Q: The target is the septum site-determining protein MinC from Rhodospirillales: MPAAEPAPAATPPDFRGSGRNAMLVTQPVRSGSRIYAEGADLIIIGTVSSGAEVIADGNIHVYGALRGRAVAGANENPEARIFAMNFDPELIAIAGLYAVREGLHGAPIGRAVQARLDGDALHFEKL

The starting antibody Fv, numbered sequentially along its heavy (H:) and light (L:) chains, is: VH: QVQLVQSGAEVKKPGASVKVSCKAFGYTLGLDNIHWVRQAPGQGLEWVGWIGMPLGDTNYAQKFQGRVTMTRDTSISTAYMELSRLRSDDTAVYYCARAVYFDPTLRIWGQGTMVTVSS VL: DIQMTQSPSSVSASVGDRVTIACRASESINNYLNWYQQRPGKAPQLLIYAASKLQSGVPSRFSGSGSGTDFTLTINSLQPEDFATYYCQQGYILPLTFGGGTKLEIK

In silico complex, binder last:
Amino acid sequence: MPAAEPAPAATPPDFRGSGRNAMLVTQPVRSGSRIYAEGADLIIIGTVSSGAEVIADGNIHVYGALRGRAVAGANENPEARIFAMNFDPELIAIAGLYAVREGLHGAPIGRAVQARLDGDALHFEKL
Amino acid sequence: QVQLVQSGAEVKKPGASVKVSCKAFGYTLGLDNIHWVRQAPGQGLEWVGWIGMPLGDTNYAQKFQGRVTMTRDTSISTAYMELSRLRSDDTAVYYCARAVYFDPTLRIWGQGTMVTVSS
Amino acid sequence: DIQMTQSPSSVSASVGDRVTIACRASESINNYLNWYQQRPGKAPQLLIYAASKLQSGVPSRFSGSGSGTDFTLTINSLQPEDFATYYCQQGYILPLTFGGGTKLEIK
Repeated sequence: MPAAEPAPAATPPDFRGSGRNAMLVTQPVRSGSRIYAEGADLIIIGTVSSGAEVIADGNIHVYGALRGRAVAGANENPEARIFAMNFDPELIAIAGLYAVREGLHGAPIGRAVQARLDGDALHFEKL
Repeated sequence: QVQLVQSGAEVKKPGASVKVSCKAFGYTLGLDNIHWVRQAPGQGLEWVGWIGMPLGDTNYAQKFQGRVTMTRDTSISTAYMELSRLRSDDTAVYYCARAVYFDPTLRIWGQGTMVTVSS
Repeated sequence: DIQMTQSPSSVSASVGDRVTIACRASESINNYLNWYQQRPGKAPQLLIYAASKLQSGVPSRFSGSGSGTDFTLTINSLQPEDFATYYCQQGYILPLTFGGGTKLEIK
């Protein structure tokens, strides 16, 4: 199911969208490793360990634990989101706005979470 | 309007230490790495290392490991480089430069700080 | 460490000339290659990033090409302000490394 929703009023919506490529990573991203999905979403099946860095111009999906660093919308895309099944990051950033662990007040640490921008603030919501 | 302004020139004796500052104006340093690059008189550019502004994490070229310490103070948008046990071949202009976190392209450079080490 | 070899080390040219500067990496760096200009007594300034992308505010007479190990900076219709030293730099793997520089002088 696509994430974006167009809004025509009178007829049934056409849900075709312009797809963004995705880089699929099916192994854990270990400490000291760096992955950058340039021009693409990043989909990780596994853990992003503490000290690992995952970066995407689009969205990031971590089907596993996010303990390291995640940077979505790296090329000035404030609509990008970060999803993690177990949300415990060192750093989370969308379009240059970031939070480090000390700034994750109210975030559901250890839960399934989406992170998104709302204006000039990061928001964290249970999935 | 974005610029990096460095502290002034230093003259040091061998064995001393020097600490150079690099302050950002026209924006607050955010998700950035600050790199340090030096240039001996008449020579090319040599990478010293970088510091990540959000976490304070560092990476130093092996040549400087054990002699360089990079720190930052995010409340005043300032990065620092300290080089200890100076010797005459450390005489150089030291530049700071800004790169975004994921891309080590050095887009904005400070004006440079001349460090002269002479007996 | 990735060694970056620039050639020539210097070049004499006249205003209006076309100048080409080469940069070779000791191993593949994909397109993670940047070019900087340094005027005498000044800090370096970014010209080209990702091998071929022009930094904002840089005149279109500058262009970059290449991928892998072999890269070229080209200056079309040389202007008086282009007499400077040019450096390539790989951003693929730490430590960051620079070419030895190419000094472009007035003929």

A: The structures, and every verdict on whether a swap strengthens, weakens or maintains binding, come from computation rather than measurement.

Q: What does the first step, H:Y101F, do?

A: Its predicted effect is negative. H:Tyr101, in CDR-H3, lies against target Glu53 and Val71 and forms a hydrogen bond with Glu53. Phenylalanine keeps the ring but lacks the hydroxyl, so losing that bond is the likely cost, although the variant has no reliable pose to confirm it. The starting sequence remains the working design.

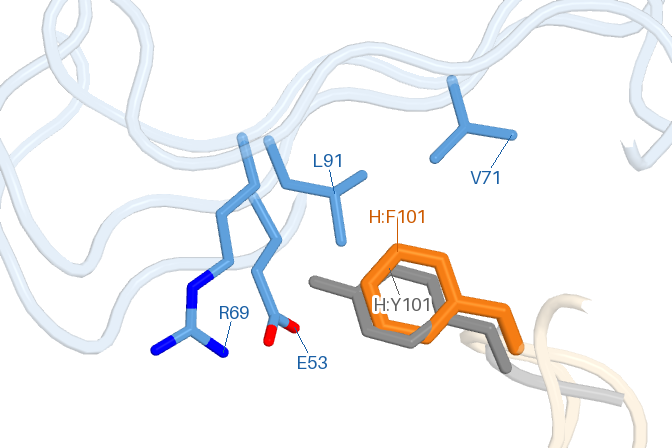
H:Y101F is shown with the old side chain in gray, the new one in orange, and target Glu53, Arg69, Val71 and Leu91 in blue. These views use one predicted model apiece and draw its polar contacts as dashes; the text follows the consensus of the predictions, so the two can differ.

Q: And arginine at the same position, H:Y101R?

A: The predicted effect is strongly negative. Arginine could in principle pair with target Glu53, but it gives up the aromatic ring that rests on target Val71. The model cannot place this variant with confidence, so it is only an inference that charge is a poor substitute for tyrosine's shape.

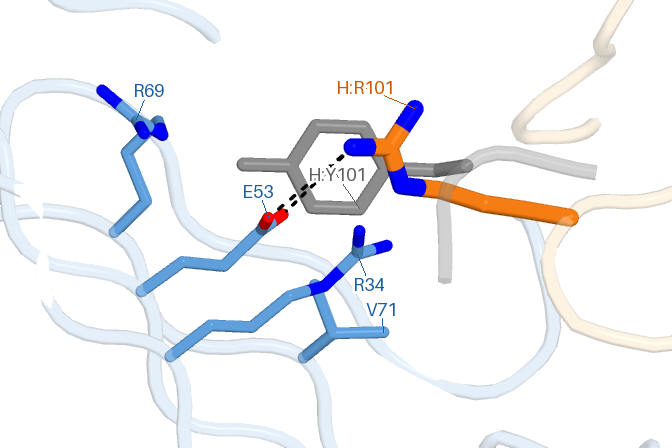
H:Y101R is shown with target Arg34, Glu53, Arg69 and Val71.

Q: What about H:Y101A?

A: This too has a large negative predicted effect. A methyl group can supply neither tyrosine's hydrogen bond nor its broad packing surface, and no dependable pose emerges. Since phenylalanine costs less than alanine or arginine, the ring and the hydroxyl both appear to contribute.

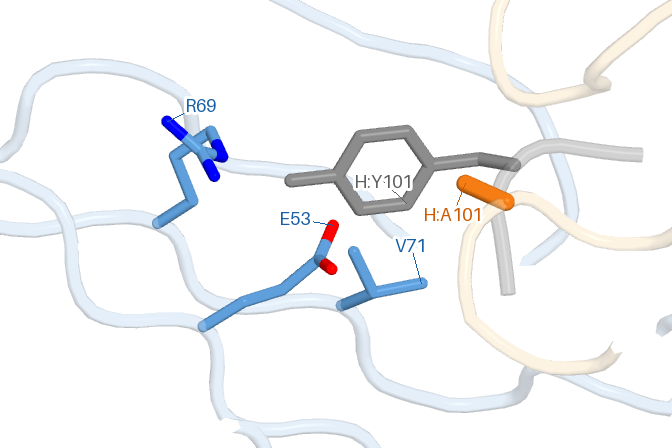
H:Y101A appears beside target Glu53, Arg69 and Val71.

Q: How does H:L55F fare together with H:D57E?

A: The pair is strongly negative in the prediction. In CDR-H2 of the working design, H:Leu55 nestles against target Arg69, Leu91 and Val100, while H:Asp57 forms a salt bridge with Arg69 and sits near the like charge of target Glu53. Both swaps enlarge a side chain, which may crowd this patch, but the new arrangement is uncertain and this step cannot divide the blame.

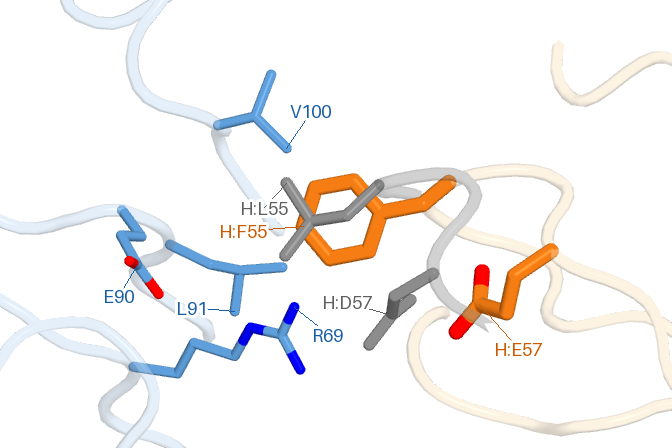
H:L55F and H:D57E are drawn with target Arg69, Glu90, Leu91 and Val100.

Q: And when H:L55F is paired with H:L31I?

A: Again the predicted effect is large and negative. H:Leu31, in CDR-H1, touches target Val71 and Leu91, so this step reshapes two leucines that meet the same hydrophobic patch. With no trustworthy pose and two swaps at once, the cost of the isoleucine itself is unknown.

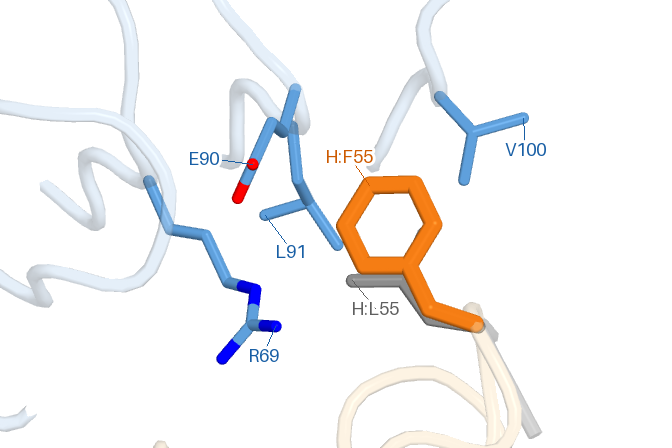
The H:L55F swap of this pair is shown with target Arg69, Glu90, Leu91 and Val100.

Q: What happens with H:L31Y alone?

A: It comes out strongly negative in the model. Tyrosine puts a longer, rigid side chain with a polar tip where leucine meets the nonpolar target Val71 and Leu91. A mismatch in size or polarity is plausible, though the tyrosine's own contacts remain unresolved.

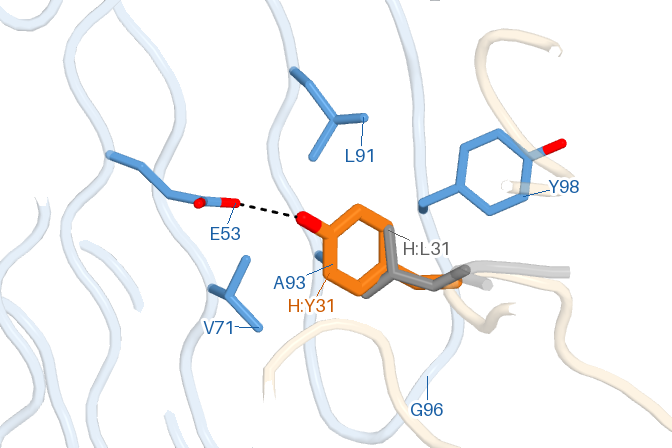
H:L31Y is shown among target Glu53, Val71, Leu91, Ala93, Gly96 and Tyr98.

Q: The next step combines H:P54V and H:D103S. What is the result?

A: A large negative effect is predicted. H:Pro54 in CDR-H2 leans on target Leu91 and Tyr98, whereas H:Asp103 in CDR-H3 only grazes target Arg34. Replacing proline could disturb both packing and loop shape, and serine removes a charge near that arginine. The complex is not modelled reliably, and either swap could be responsible.

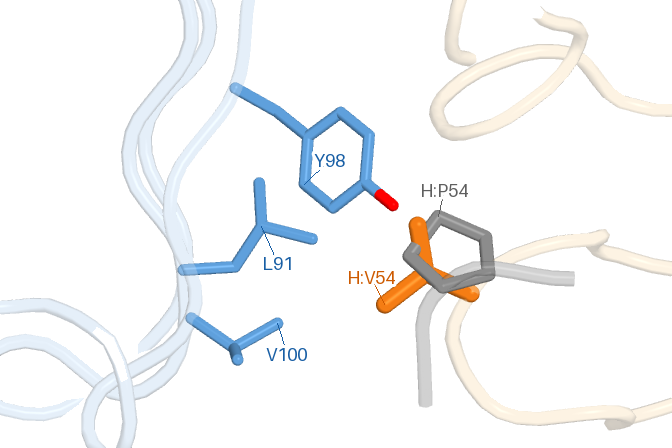
H:P54V is drawn with target Leu91, Tyr98 and Val100.

Q: What does H:L55I do?

A: The predicted effect is strongly negative. Isoleucine matches leucine in size and hydrophobic character but branches closer to the backbone. No convincing pose results, which suggests that the fit against target Arg69, Leu91 and Val100 depends on the exact shape of the side chain.

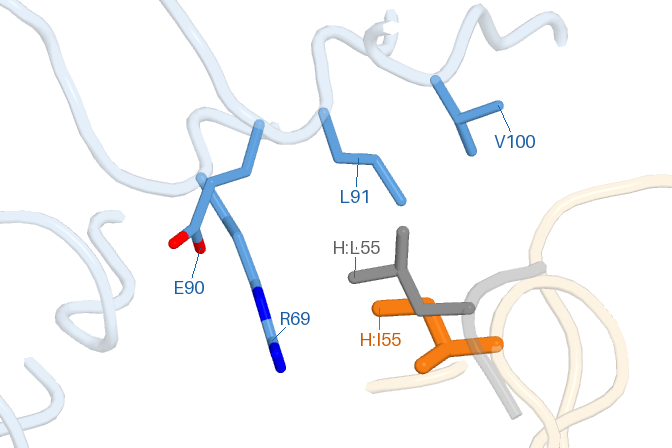
H:L55I appears with target Arg69, Glu90, Leu91 and Val100.

Q: And H:L55F by itself?

A: Its predicted effect is also strongly negative. A flat, wider ring probably fits poorly where leucine meets those three target residues, though its placement is uncertain. This swap could account for both earlier pairs that contain it, but that does not show that H:D57E or H:L31I is harmless.

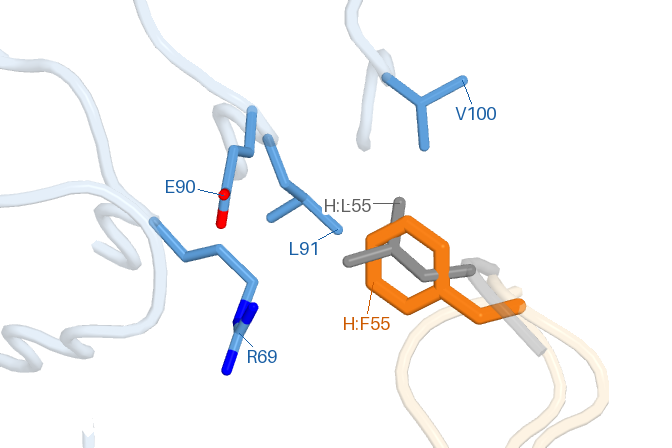
H:L55F alone is shown with target Arg69, Glu90, Leu91 and Val100.

Q: How about H:L31I with H:L55W?

A: The prediction is heavily negative, and the binding arrangement is unsettled. Tryptophan is bulkier still, so the result agrees with a need for leucine's shape near target Leu91 and Val100, although H:L31I may contribute. The working design is still the starting sequence.

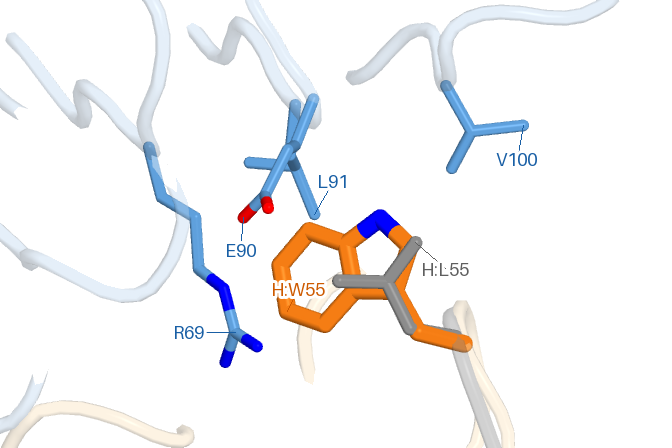
H:L55W, laid onto the earlier design's pose, is shown with target Arg69, Glu90, Leu91 and Val100.

Q: What comes of H:F102H?

A: The predicted effect is positive, and this variant becomes the working design. H:Phe102, in CDR-H3, sits against target Tyr36, Ile55 and Ala74 and makes a backbone hydrogen bond with target Arg34. Histidine keeps all three packing partners with a smaller, more polar ring, but the backbone bond is absent from this model. These contacts do not explain the gain.

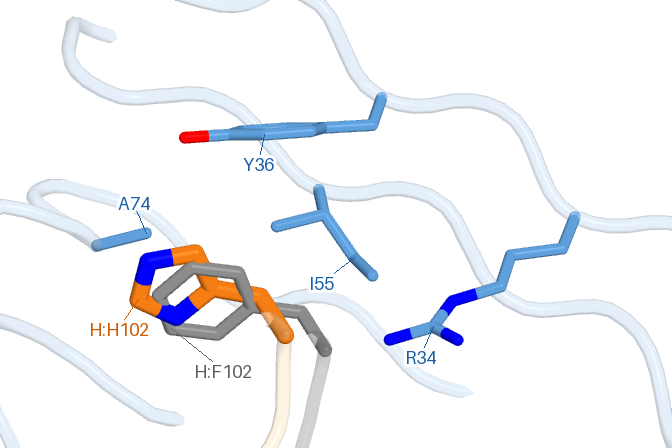
H:F102H is drawn with target Arg34, Tyr36, Ile55 and Ala74.

Q: What about adding H:V100K and L:N31K?

A: Together they have a positive predicted effect, and both are carried forward. Neither original residue makes lasting contact with the target. Now L:Lys31, in CDR-L1, forms a salt bridge with target Glu38, and H:Lys100, in CDR-H3, brushes target Asn75 and Glu76.

Nearby, H:His102 gains a hydrogen bond to target Asn75, and target Leu91 trades its contact with H:Pro54 for one with H:Tyr101. Lysines plausibly suit these acidic edges of the site, but this step cannot credit either one alone.

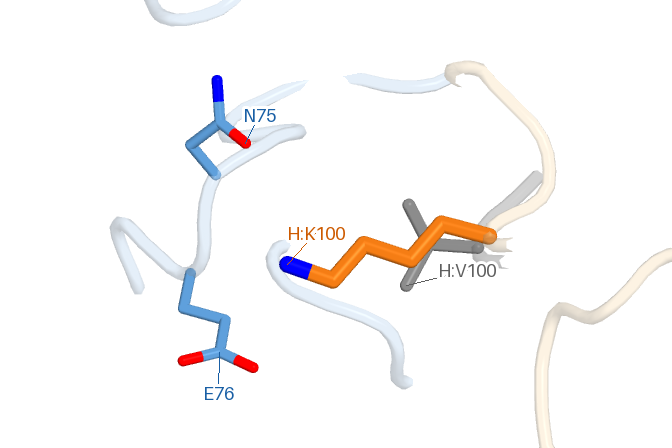
H:V100K is shown beside target Asn75 and Glu76.

Q: What does H:K100I do from there?

A: It has a negative predicted effect, so the lysine stays. Isoleucine loses the light touch on target Asn75 and Glu76. The bond between H:His102 and Asn75 also disappears, and target Leu91 returns from H:Tyr101 to H:Pro54. Because L:Lys31 is unchanged, this reversal suggests that H:Lys100 helps in its own right, perhaps by settling CDR-H3 so that its neighbors fit better.

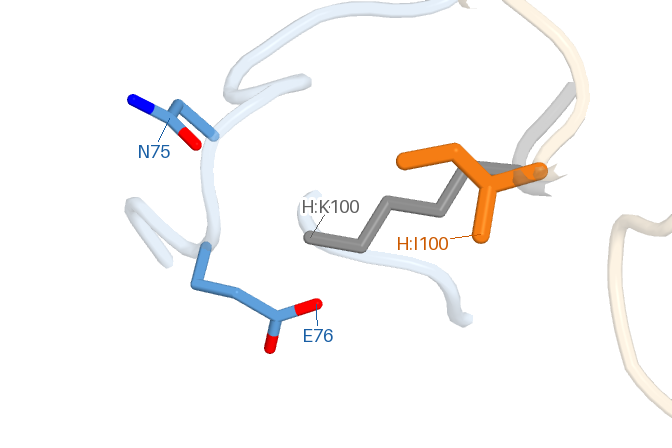
H:K100I is shown beside target Asn75 and Glu76.

Q: How does H:G52R turn out?

A: The effect is predicted to be positive, and the swap joins the working design. H:Gly52, in CDR-H2, has no stable contact with the target, whereas arginine reaches target Glu53 and forms a salt bridge. H:Tyr101 also gains a hydrogen bond to target Arg69, and H:Asp57 no longer sits close to Glu53's negative charge. The new arginine does approach the positive charges of target Arg34 and Arg69, but the gains apparently outweigh that repulsion.

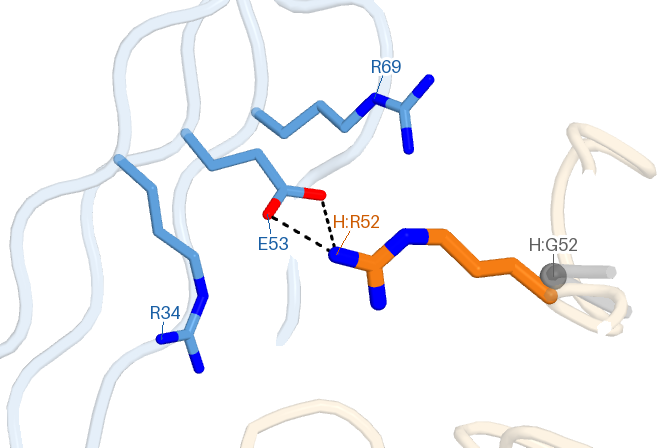
H:G52R appears with target Arg34, Glu53 and Arg69.

Q: And putting phenylalanine back, with H:H102F?

A: The predicted effect is negative, so histidine is kept. In this setting both residues pack against target Tyr36, Ile55 and Ala74, and both make the backbone bond to target Arg34. Only histidine, with its ring nitrogens, also bonds to target Asn75. With phenylalanine, target Leu91 loses H:Tyr101 and meets H:Pro54 and H:Leu55 instead. The Asn75 bond may be part of histidine's advantage, though histidine is also favored in the earlier step, where that bond is not seen.

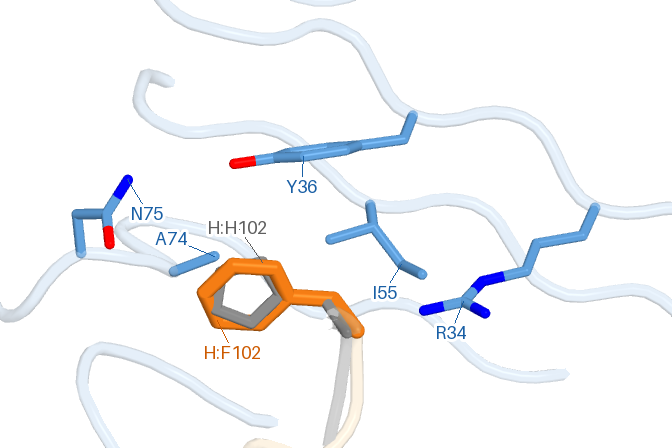
H:H102F is drawn with target Arg34, Tyr36, Ile55, Ala74 and Asn75.

Q: Which design ranks best overall?

A: The one carrying H:G52R, H:V100K, H:F102H and L:N31K. Relative to the start, the predicted effect is strongly positive, and the interface is modelled with confidence. Its sequence is: VH: QVQLVQSGAEVKKPGASVKVSCKAFGYTLGLDNIHWVRQAPGQGLEWVGWIRMPLGDTNYAQKFQGRVTMTRDTSISTAYMELSRLRSDDTAVYYCARAKYHDPTLRIWGQGTMVTVSS VL: DIQMTQSPSSVSASVGDRVTIACRASESINKYLNWYQQRPGKAPQLLIYAASKLQSGVPSRFSGSGSGTDFTLTINSLQPEDFATYYCQQGYILPLTFGGGTKLEIK

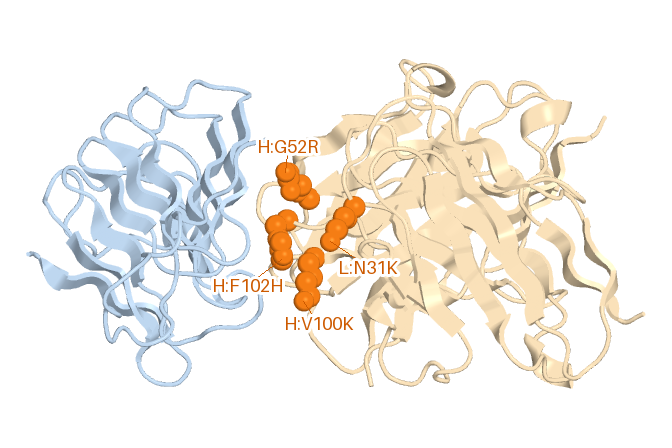
The whole final complex is shown with the target in pale blue, the binder in pale orange, and the side chains that differ from the start as orange spheres.

Q: So what does this target want from a binder?

A: The predictions favor two rings in CDR-H3 that both pack and form hydrogen bonds. H:Tyr101 covers target Val71 and Leu91 while bonding to Glu53 and Arg69. H:His102 lies against target Tyr36, Ile55 and Ala74 while bonding to Asn75 and, through a backbone contact, Arg34.

Around them, the models favor compact nonpolar side chains. In the best design H:Leu55 meets target Arg69 and Val100, H:Pro54 meets target Tyr98, and H:Leu31 now rests on target Ala93, Gly96 and Tyr98.

Charged and polar partners complete the fit: H:Arg52 for target Glu53, H:Asp57 for target Arg69, and H:Lys100, which now hydrogen-bonds to target Asn75. The role of L:Lys31 is less certain, since it is never varied alone and the final model shows target Glu38 bonding to L:Tyr32 instead.

The predictions argue against removing the ring or hydroxyl of H:Tyr101, enlarging or rebranching H:Leu55, putting tyrosine in place of H:Leu31, or trading H:Lys100 and H:His102 for purely hydrophobic residues. They favor preserving the close packing and adding polar or charged groups where a matching target residue is within reach.